A nanobody against the epsilon chain of bacterial ATP synthase

Target, the epsilon chain: MRTLNLKLITPARTVLEEEAEEVVANTRDGQITILAHHAPLVSILKPGELLIRLNGKEKPLVVAGGVIEMFENTLVILADTAEHVAEIDLERAEKRARELVEKLKEKSKLDINTYTSLSYMLERDRTRIEVFKKWRK

Starting binder, a nanobody of 118 residues: QVQLVESGGGLVRPGGSLRLSCAASGSISRILLSGWYRQAPGKQRELVARIGMFGITRYADSVKGRFTISRDNAKNAVYLQMNSLKPEDTAVYYCNAIVGGYGVREYWGQGTQVTVSS

The site on the target is built mainly from strands, which display the nonpolar I9, V42, I44, V67, F71, V76 and L78 along with the acidic E69 and D80. Loops add P11, R28, G65, G66 and E72, and a helix bearing T116, S117 and Y120 lies to one side. The nanobody begins with its CDR1 near V67, its CDR2 stretching from I9 to E69, and its CDR3 reaching I44 and the helix. Residues are numbered sequentially along each chain, without an antibody numbering scheme.

All structures and outcomes here are computed predictions, and none has been tested by experiment. Each design is made from the working design, the best so far, and compared with it.

The first design is G101I/E106D, both in CDR3. The binder's G101 only grazes the target's D80 and Y120, while E106 forms a salt bridge with the target's R28. The pair scores below the starting design and is dropped. No reliable pose emerges. Aspartate may be too short to reach R28, or isoleucine may restrict a loop that glycine left flexible.

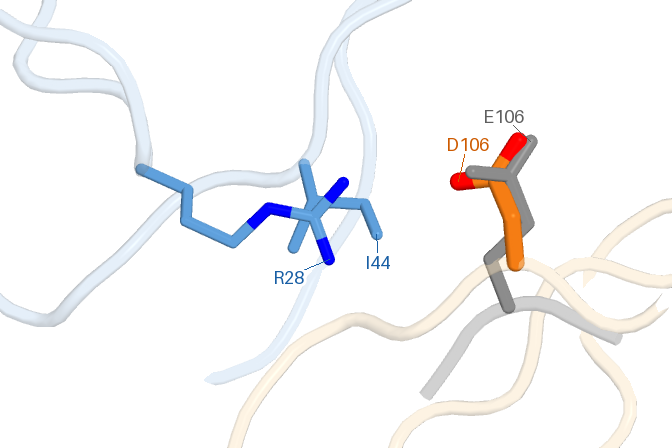
E106D, overlaid on the earlier design's pose near the target's R28 and I44, with the old side chain gray, the new one orange and target residues blue. These views use one predicted model apiece and draw its polar contacts as dashes; the text goes by what most predictions agree on, which may be fewer bonds.

R50K/Y102F makes two conservative replacements. R50, in CDR2, lies against the target's V42 and pairs with E69, while Y102, in CDR3, rests on S117 and M121 of the target helix. The design falls far behind in the prediction, and its placement is uncertain. Lysine keeps the charge but lacks arginine's flat, multi-pronged hydrogen-bonding group, which may matter at E69, although the loss of the tyrosine hydroxyl is not tested separately.

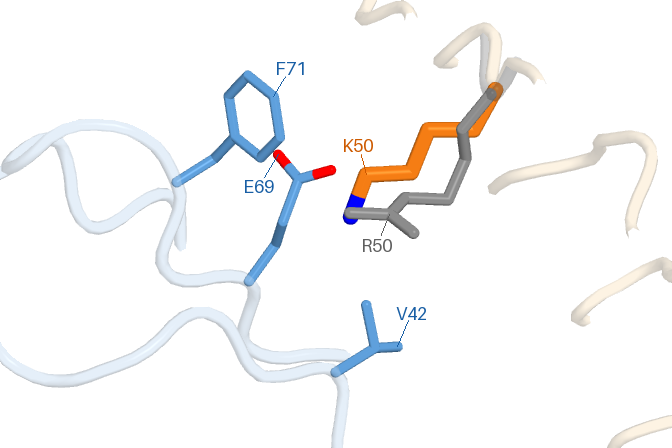
R50K, overlaid on the earlier design's pose, with the target's V42, E69 and F71.

In M53W/R105T, the CDR2 methionine being replaced touches the target's L78, and the CDR3 arginine just brushes T116. The prediction is essentially unchanged, so the starting design stays. W53 lies against P11 instead, T105 finds no lasting partner, and the binder's R58 draws against E69. One nonpolar contact seems to have been traded for another of similar worth.

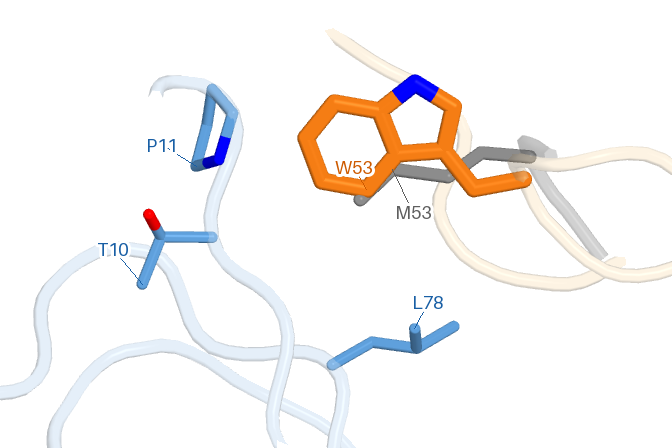
M53W with the target's T10, P11 and L78.

L33F replaces a CDR1 leucine that sits against the target's V42 and V67. This is predicted to destabilize the complex severely, and it is discarded. Without a dependable pose the cause can only be inferred, but a rigid ring may be too bulky for the space beside these valines.

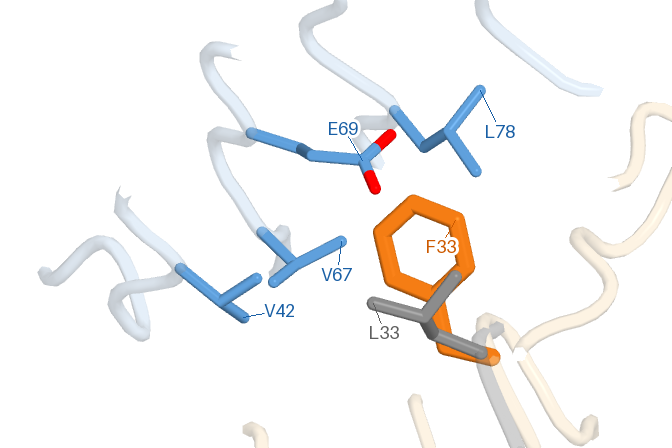
L33F with the target's V42, V67, E69 and L78.

G52H puts a side chain on a CDR2 glycine that has no steady contact with the target. It scores far above the starting design and becomes the working design. H52 hydrogen-bonds to the target's E69 and lies against E69, V76 and L78, while the binder's R58 adds close contact with E69. Histidine probably suits this spot because it can fill a vacancy over nonpolar residues and also offer a ring nitrogen to the neighboring carboxylate.

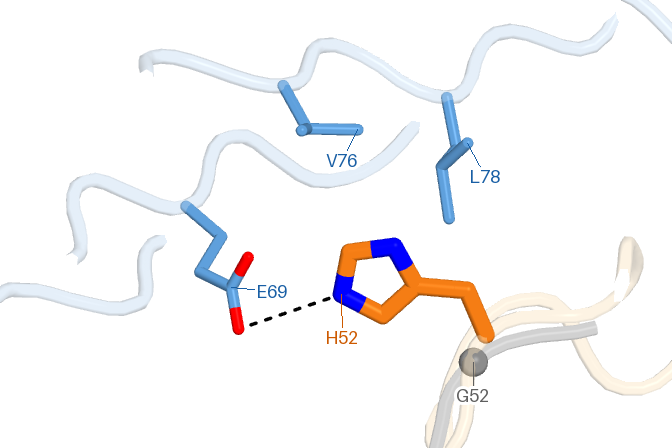
G52H with the target's E69, V76 and L78.

V99I/Y102L alters CDR3, where V99 makes no regular contact and Y102 meets the target's S117 and M121. The result is about level with the working design, which is retained. I99 is likewise unengaged, L102 keeps the tyrosine's partners, and the backbone of the binder's V104 gains a hydrogen bond to the target's R28. An aromatic ring appears unnecessary for covering this stretch of helix.

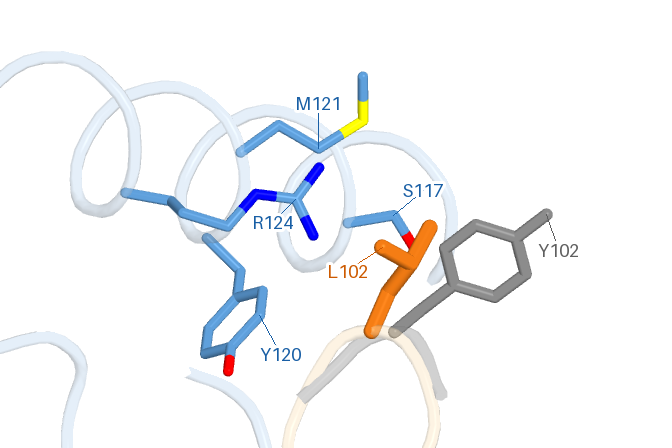
Y102L with the target's S117, Y120, M121 and R124.

The next design is R58A/G100Y. R58, in CDR2, forms a salt bridge with the target's E69 and leans on E69 and F71, while G100, in CDR3, skims D80. A large predicted destabilization rules it out, and no trustworthy pose remains. Alanine can supply neither the charge nor the reach of arginine, though a tyrosine crowded into the glycine's place could also be responsible.

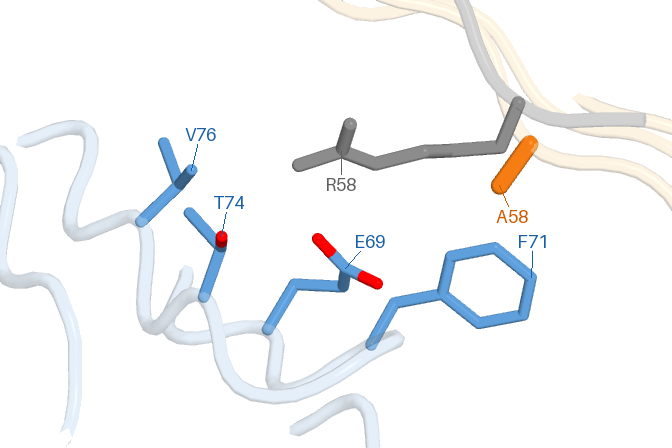
R58A with the target's E69, F71, T74 and V76.

L33V/R58S shortens both the leucine on the target's V42 and V67 and the arginine at E69 and F71. It too comes out far behind in the prediction, with no settled placement, and is set aside. Two heavy losses now share the removal of R58, which suggests that its salt bridge matters, but each includes a second replacement. Here valine may also leave a gap.

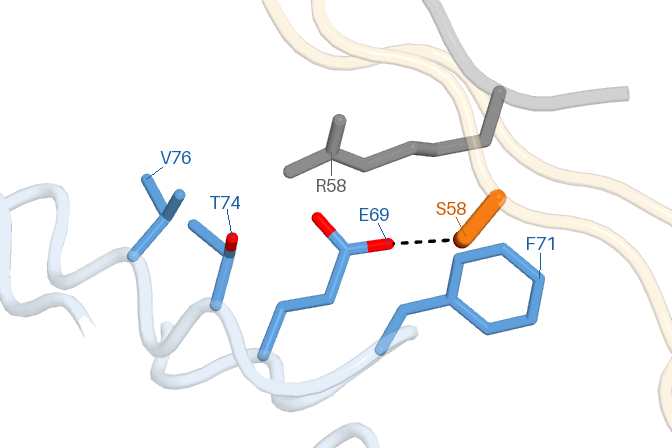
R58S with the target's E69, F71, T74 and V76.

F54Y adds a hydroxyl to the CDR2 ring that touches the target's I9. It scores about the same as the working design and is not kept. Y54 contacts I9 and L78 and hydrogen-bonds to the backbone of T10. The new bond may merely repay the cost of taking water away from both partners.

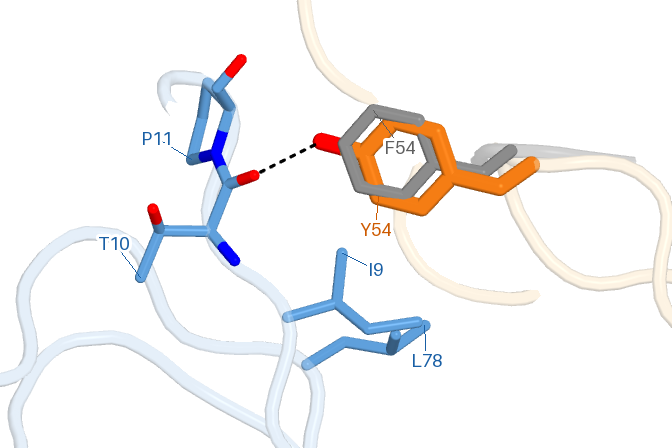
F54Y with the target's I9, T10, P11 and L78.

L33I/I98F changes two neighbors of the target's V67: L33, which also touches V42, and I98 in CDR3. The pair is predicted to stabilize the complex and is carried forward with H52. I33 now meets V67 and L78, while F98 spreads over V42, I44 and V67. The binder's L32 loses contact with G66, and its G101 loses a backbone hydrogen bond to D80. Fuller coverage of the nonpolar patch plausibly outweighs these losses, though neither replacement can be credited alone.

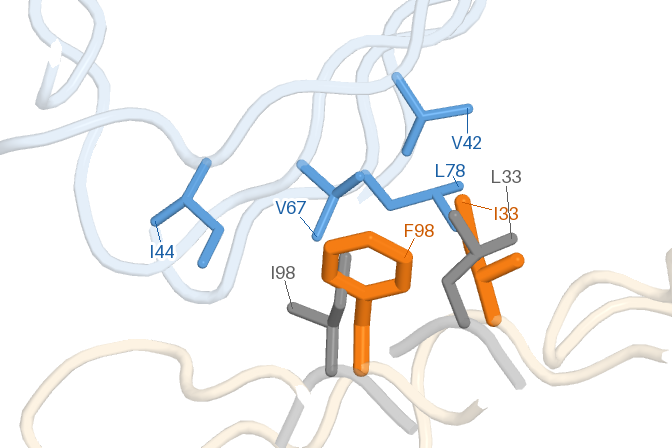
I98F and L33I with the target's V42, I44, V67 and L78.

Y102V replaces the tyrosine, which now lies along the target's S117, Y120 and M121. The prediction hardly moves, and tyrosine stays. V102 touches T116, S117 and Y120, so a much smaller side chain apparently finds equivalent contact on the helix.

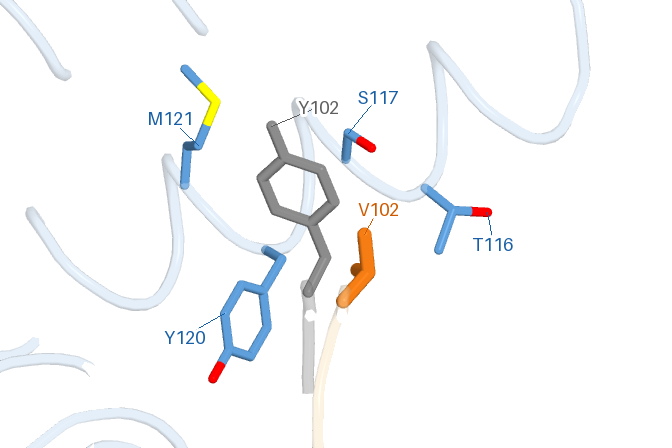
Y102V with the target's T116, S117, Y120 and M121.

F98Y/Y102I changes the ring over the target's V42, I44 and V67 together with the tyrosine on S117, Y120 and M121. The design ties, roughly, with the working design and is not adopted. Y98 keeps the same partners, and I102 sits against T116, S117 and Y120, as valine did. The ring at 98 seems to do the work, with room to spare for a hydroxyl.

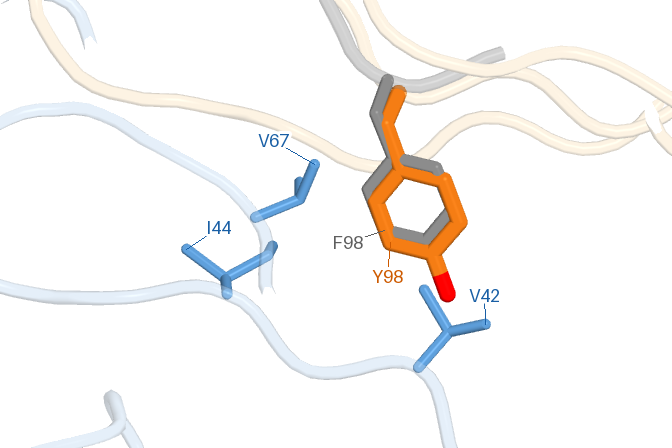
F98Y with the target's V42, I44 and V67.

R50M/Y102M puts methionine in place of the arginine that touches the target's V42 and pairs with E69, and of the tyrosine on S117, Y120 and M121. It scores far below the working design and is dropped. M102 keeps the helix contacts, and M50 lies against V42 and E69 but cannot form the salt bridge. Given the tolerance seen at 102, the likelier cause is a nonpolar group beside a carboxylate that has lost a charged partner.

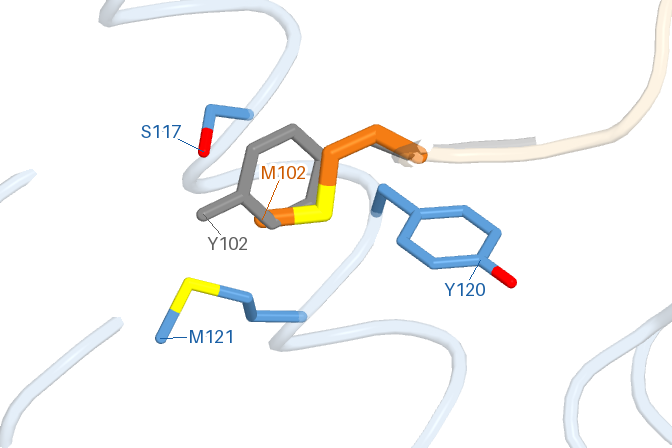
Y102M with the target's S117, Y120 and M121.

In L32Y/G103L, the original CDR1 leucine touches the target's V67 and the CDR3 glycine only grazes Y120. This design comes out ahead in the prediction and becomes the working design. Y32 extends across G66, V67 and L78, and L103 reaches T116, although the binder's V104 loses contact with G65. A flat ring can lie close over a target glycine, and leucine adds surface against the helix; either or both may account for the gain.

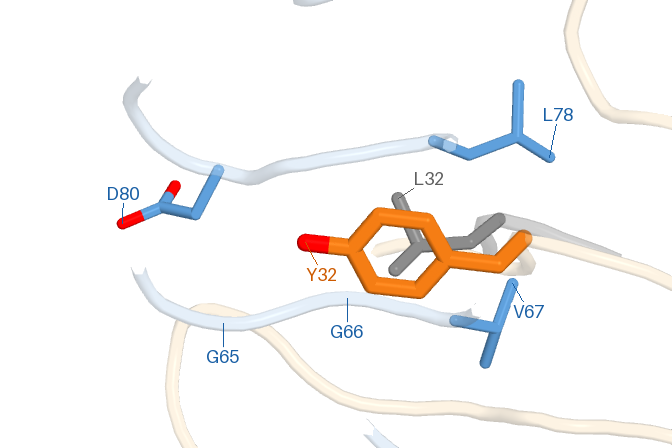
L32Y with the target's G65, G66, V67, L78 and D80.

Y32W/I33S changes adjacent CDR1 residues, both touching the target's V67 and L78, with Y32 also over G66. The pair is predicted to destabilize the complex and is not kept. W32 extends its contacts to A79 and D80, S33 hydrogen-bonds to E69, and the binder's R50 regains contact with V42. However, H52 loses its hydrogen bond and its contacts with E69 and V76. The additions probably fail to make up for the disturbed histidine and the missing isoleucine.

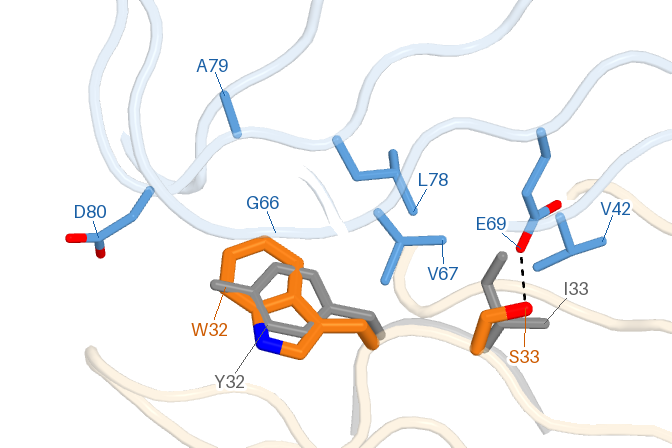
Y32W and I33S with the target's V42, G66, V67, E69, L78, A79 and D80.

Y32I/R50L replaces the ring over the target's G66, V67 and L78 and an arginine paired with E69. It lands far below the working design, which stands. I32 misses G66, and L50 only skims V42 and E69. The binder's I33 moves against E69, while I56 loses contact with V76 and R58 its close fit against E69. Every replacement of R50 has accompanied a large loss, which points to the arginine, though the smaller residue at 32 may contribute.

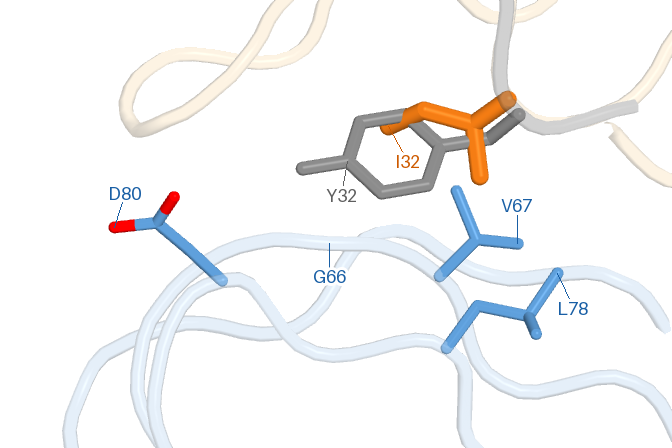
Y32I with the target's G66, V67, L78 and D80.

F98V/R105Y changes the ring on the target's V42, I44 and V67 and an arginine that lightly touches I44. The design comes out behind in the prediction and is discarded. V98 keeps I44 and V67 but no longer reaches V42, while Y105 is as marginal as the arginine. Reduced coverage at 98 is the more plausible explanation.

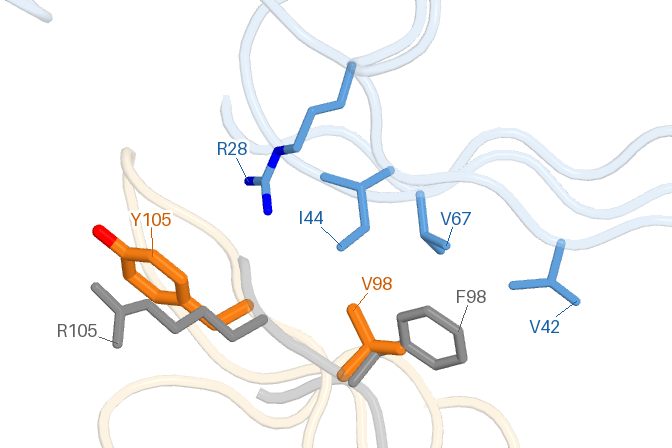
F98V and R105Y with the target's R28, V42, I44 and V67.

G101N/Y102E replaces the glycine that brushes the target's D80 and the tyrosine, which now hydrogen-bonds to S117 and rests on S117 and Y120. There is no appreciable predicted change, and the working design is retained. N101 just grazes G65 and D80, E102 keeps the bond to S117 and the contact with Y120, and the binder's V104 loses its backbone hydrogen bond to R28. That even a charge is accepted suggests that position 102 is partly exposed to water.

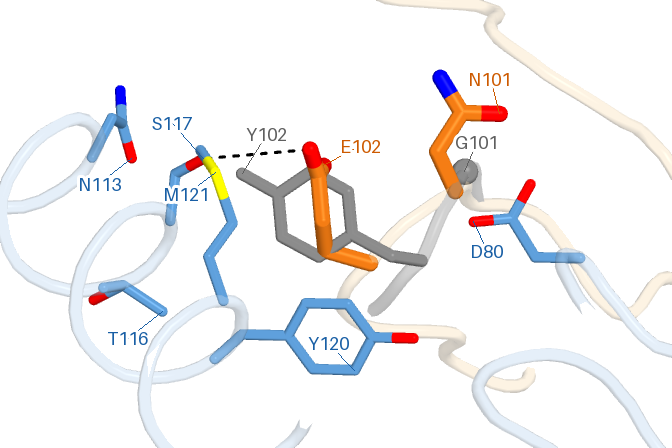
Y102E and G101N with the target's D80, N113, T116, S117, Y120 and M121.

The best design overall carries L32Y/L33I/G52H/I98F/G103L. It scores far above the starting design, and its interface is predicted with confidence.

Final binder: QVQLVESGGGLVRPGGSLRLSCAASGSISRIYISGWYRQAPGKQRELVARIHMFGITRYADSVKGRFTISRDNAKNAVYLQMNSLKPEDTAVYYCNAFVGGYLVREYWGQGTQVTVSS

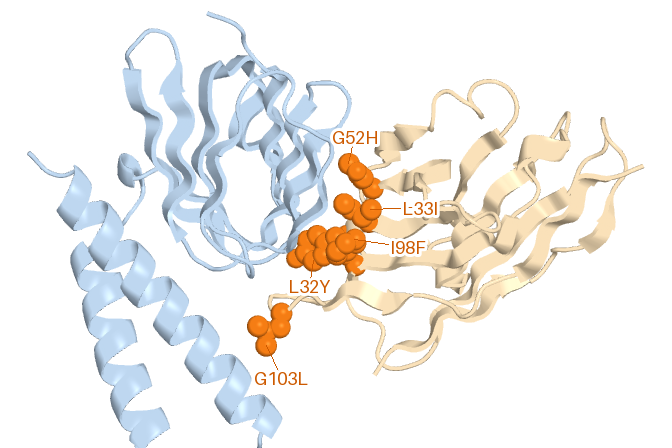
The whole final complex, with the target pale blue, the binder pale orange and the side chains that differ from the start as orange spheres.

The predictions favor a binder that surrounds the target's E69 with polar partners and covers the nonpolar strands beside it. Histidine at binder position 52 gives the clearest individual gain, apparently by bonding to E69 while covering V76 and L78. Arginines at 50 and 58 supply salt bridges to E69 and are best preserved, although neither was replaced alone. Over V42, I44, G66, V67 and L78, the favored arrangement is phenylalanine or tyrosine at 98, tyrosine at 32 and a medium-sized aliphatic residue, here isoleucine, at 33. Around this core, the binder's F54 covers I9 to P11, L103 meets T116, and R30 and K64 pair with D80 and E72, though these last two bridges are untested.

The predictions are largely indifferent to the replacements tried at 53 and to a hydroxyl at 54, and position 102 accepts aliphatic or acidic residues as readily as tyrosine. They disfavor phenylalanine at 33 and, on the evidence of paired replacements, small residues at 33 or 98, bulky ones in place of G100 or G101, a shorter acid at 106, and any replacement that strips E69 of its arginine or histidine partners.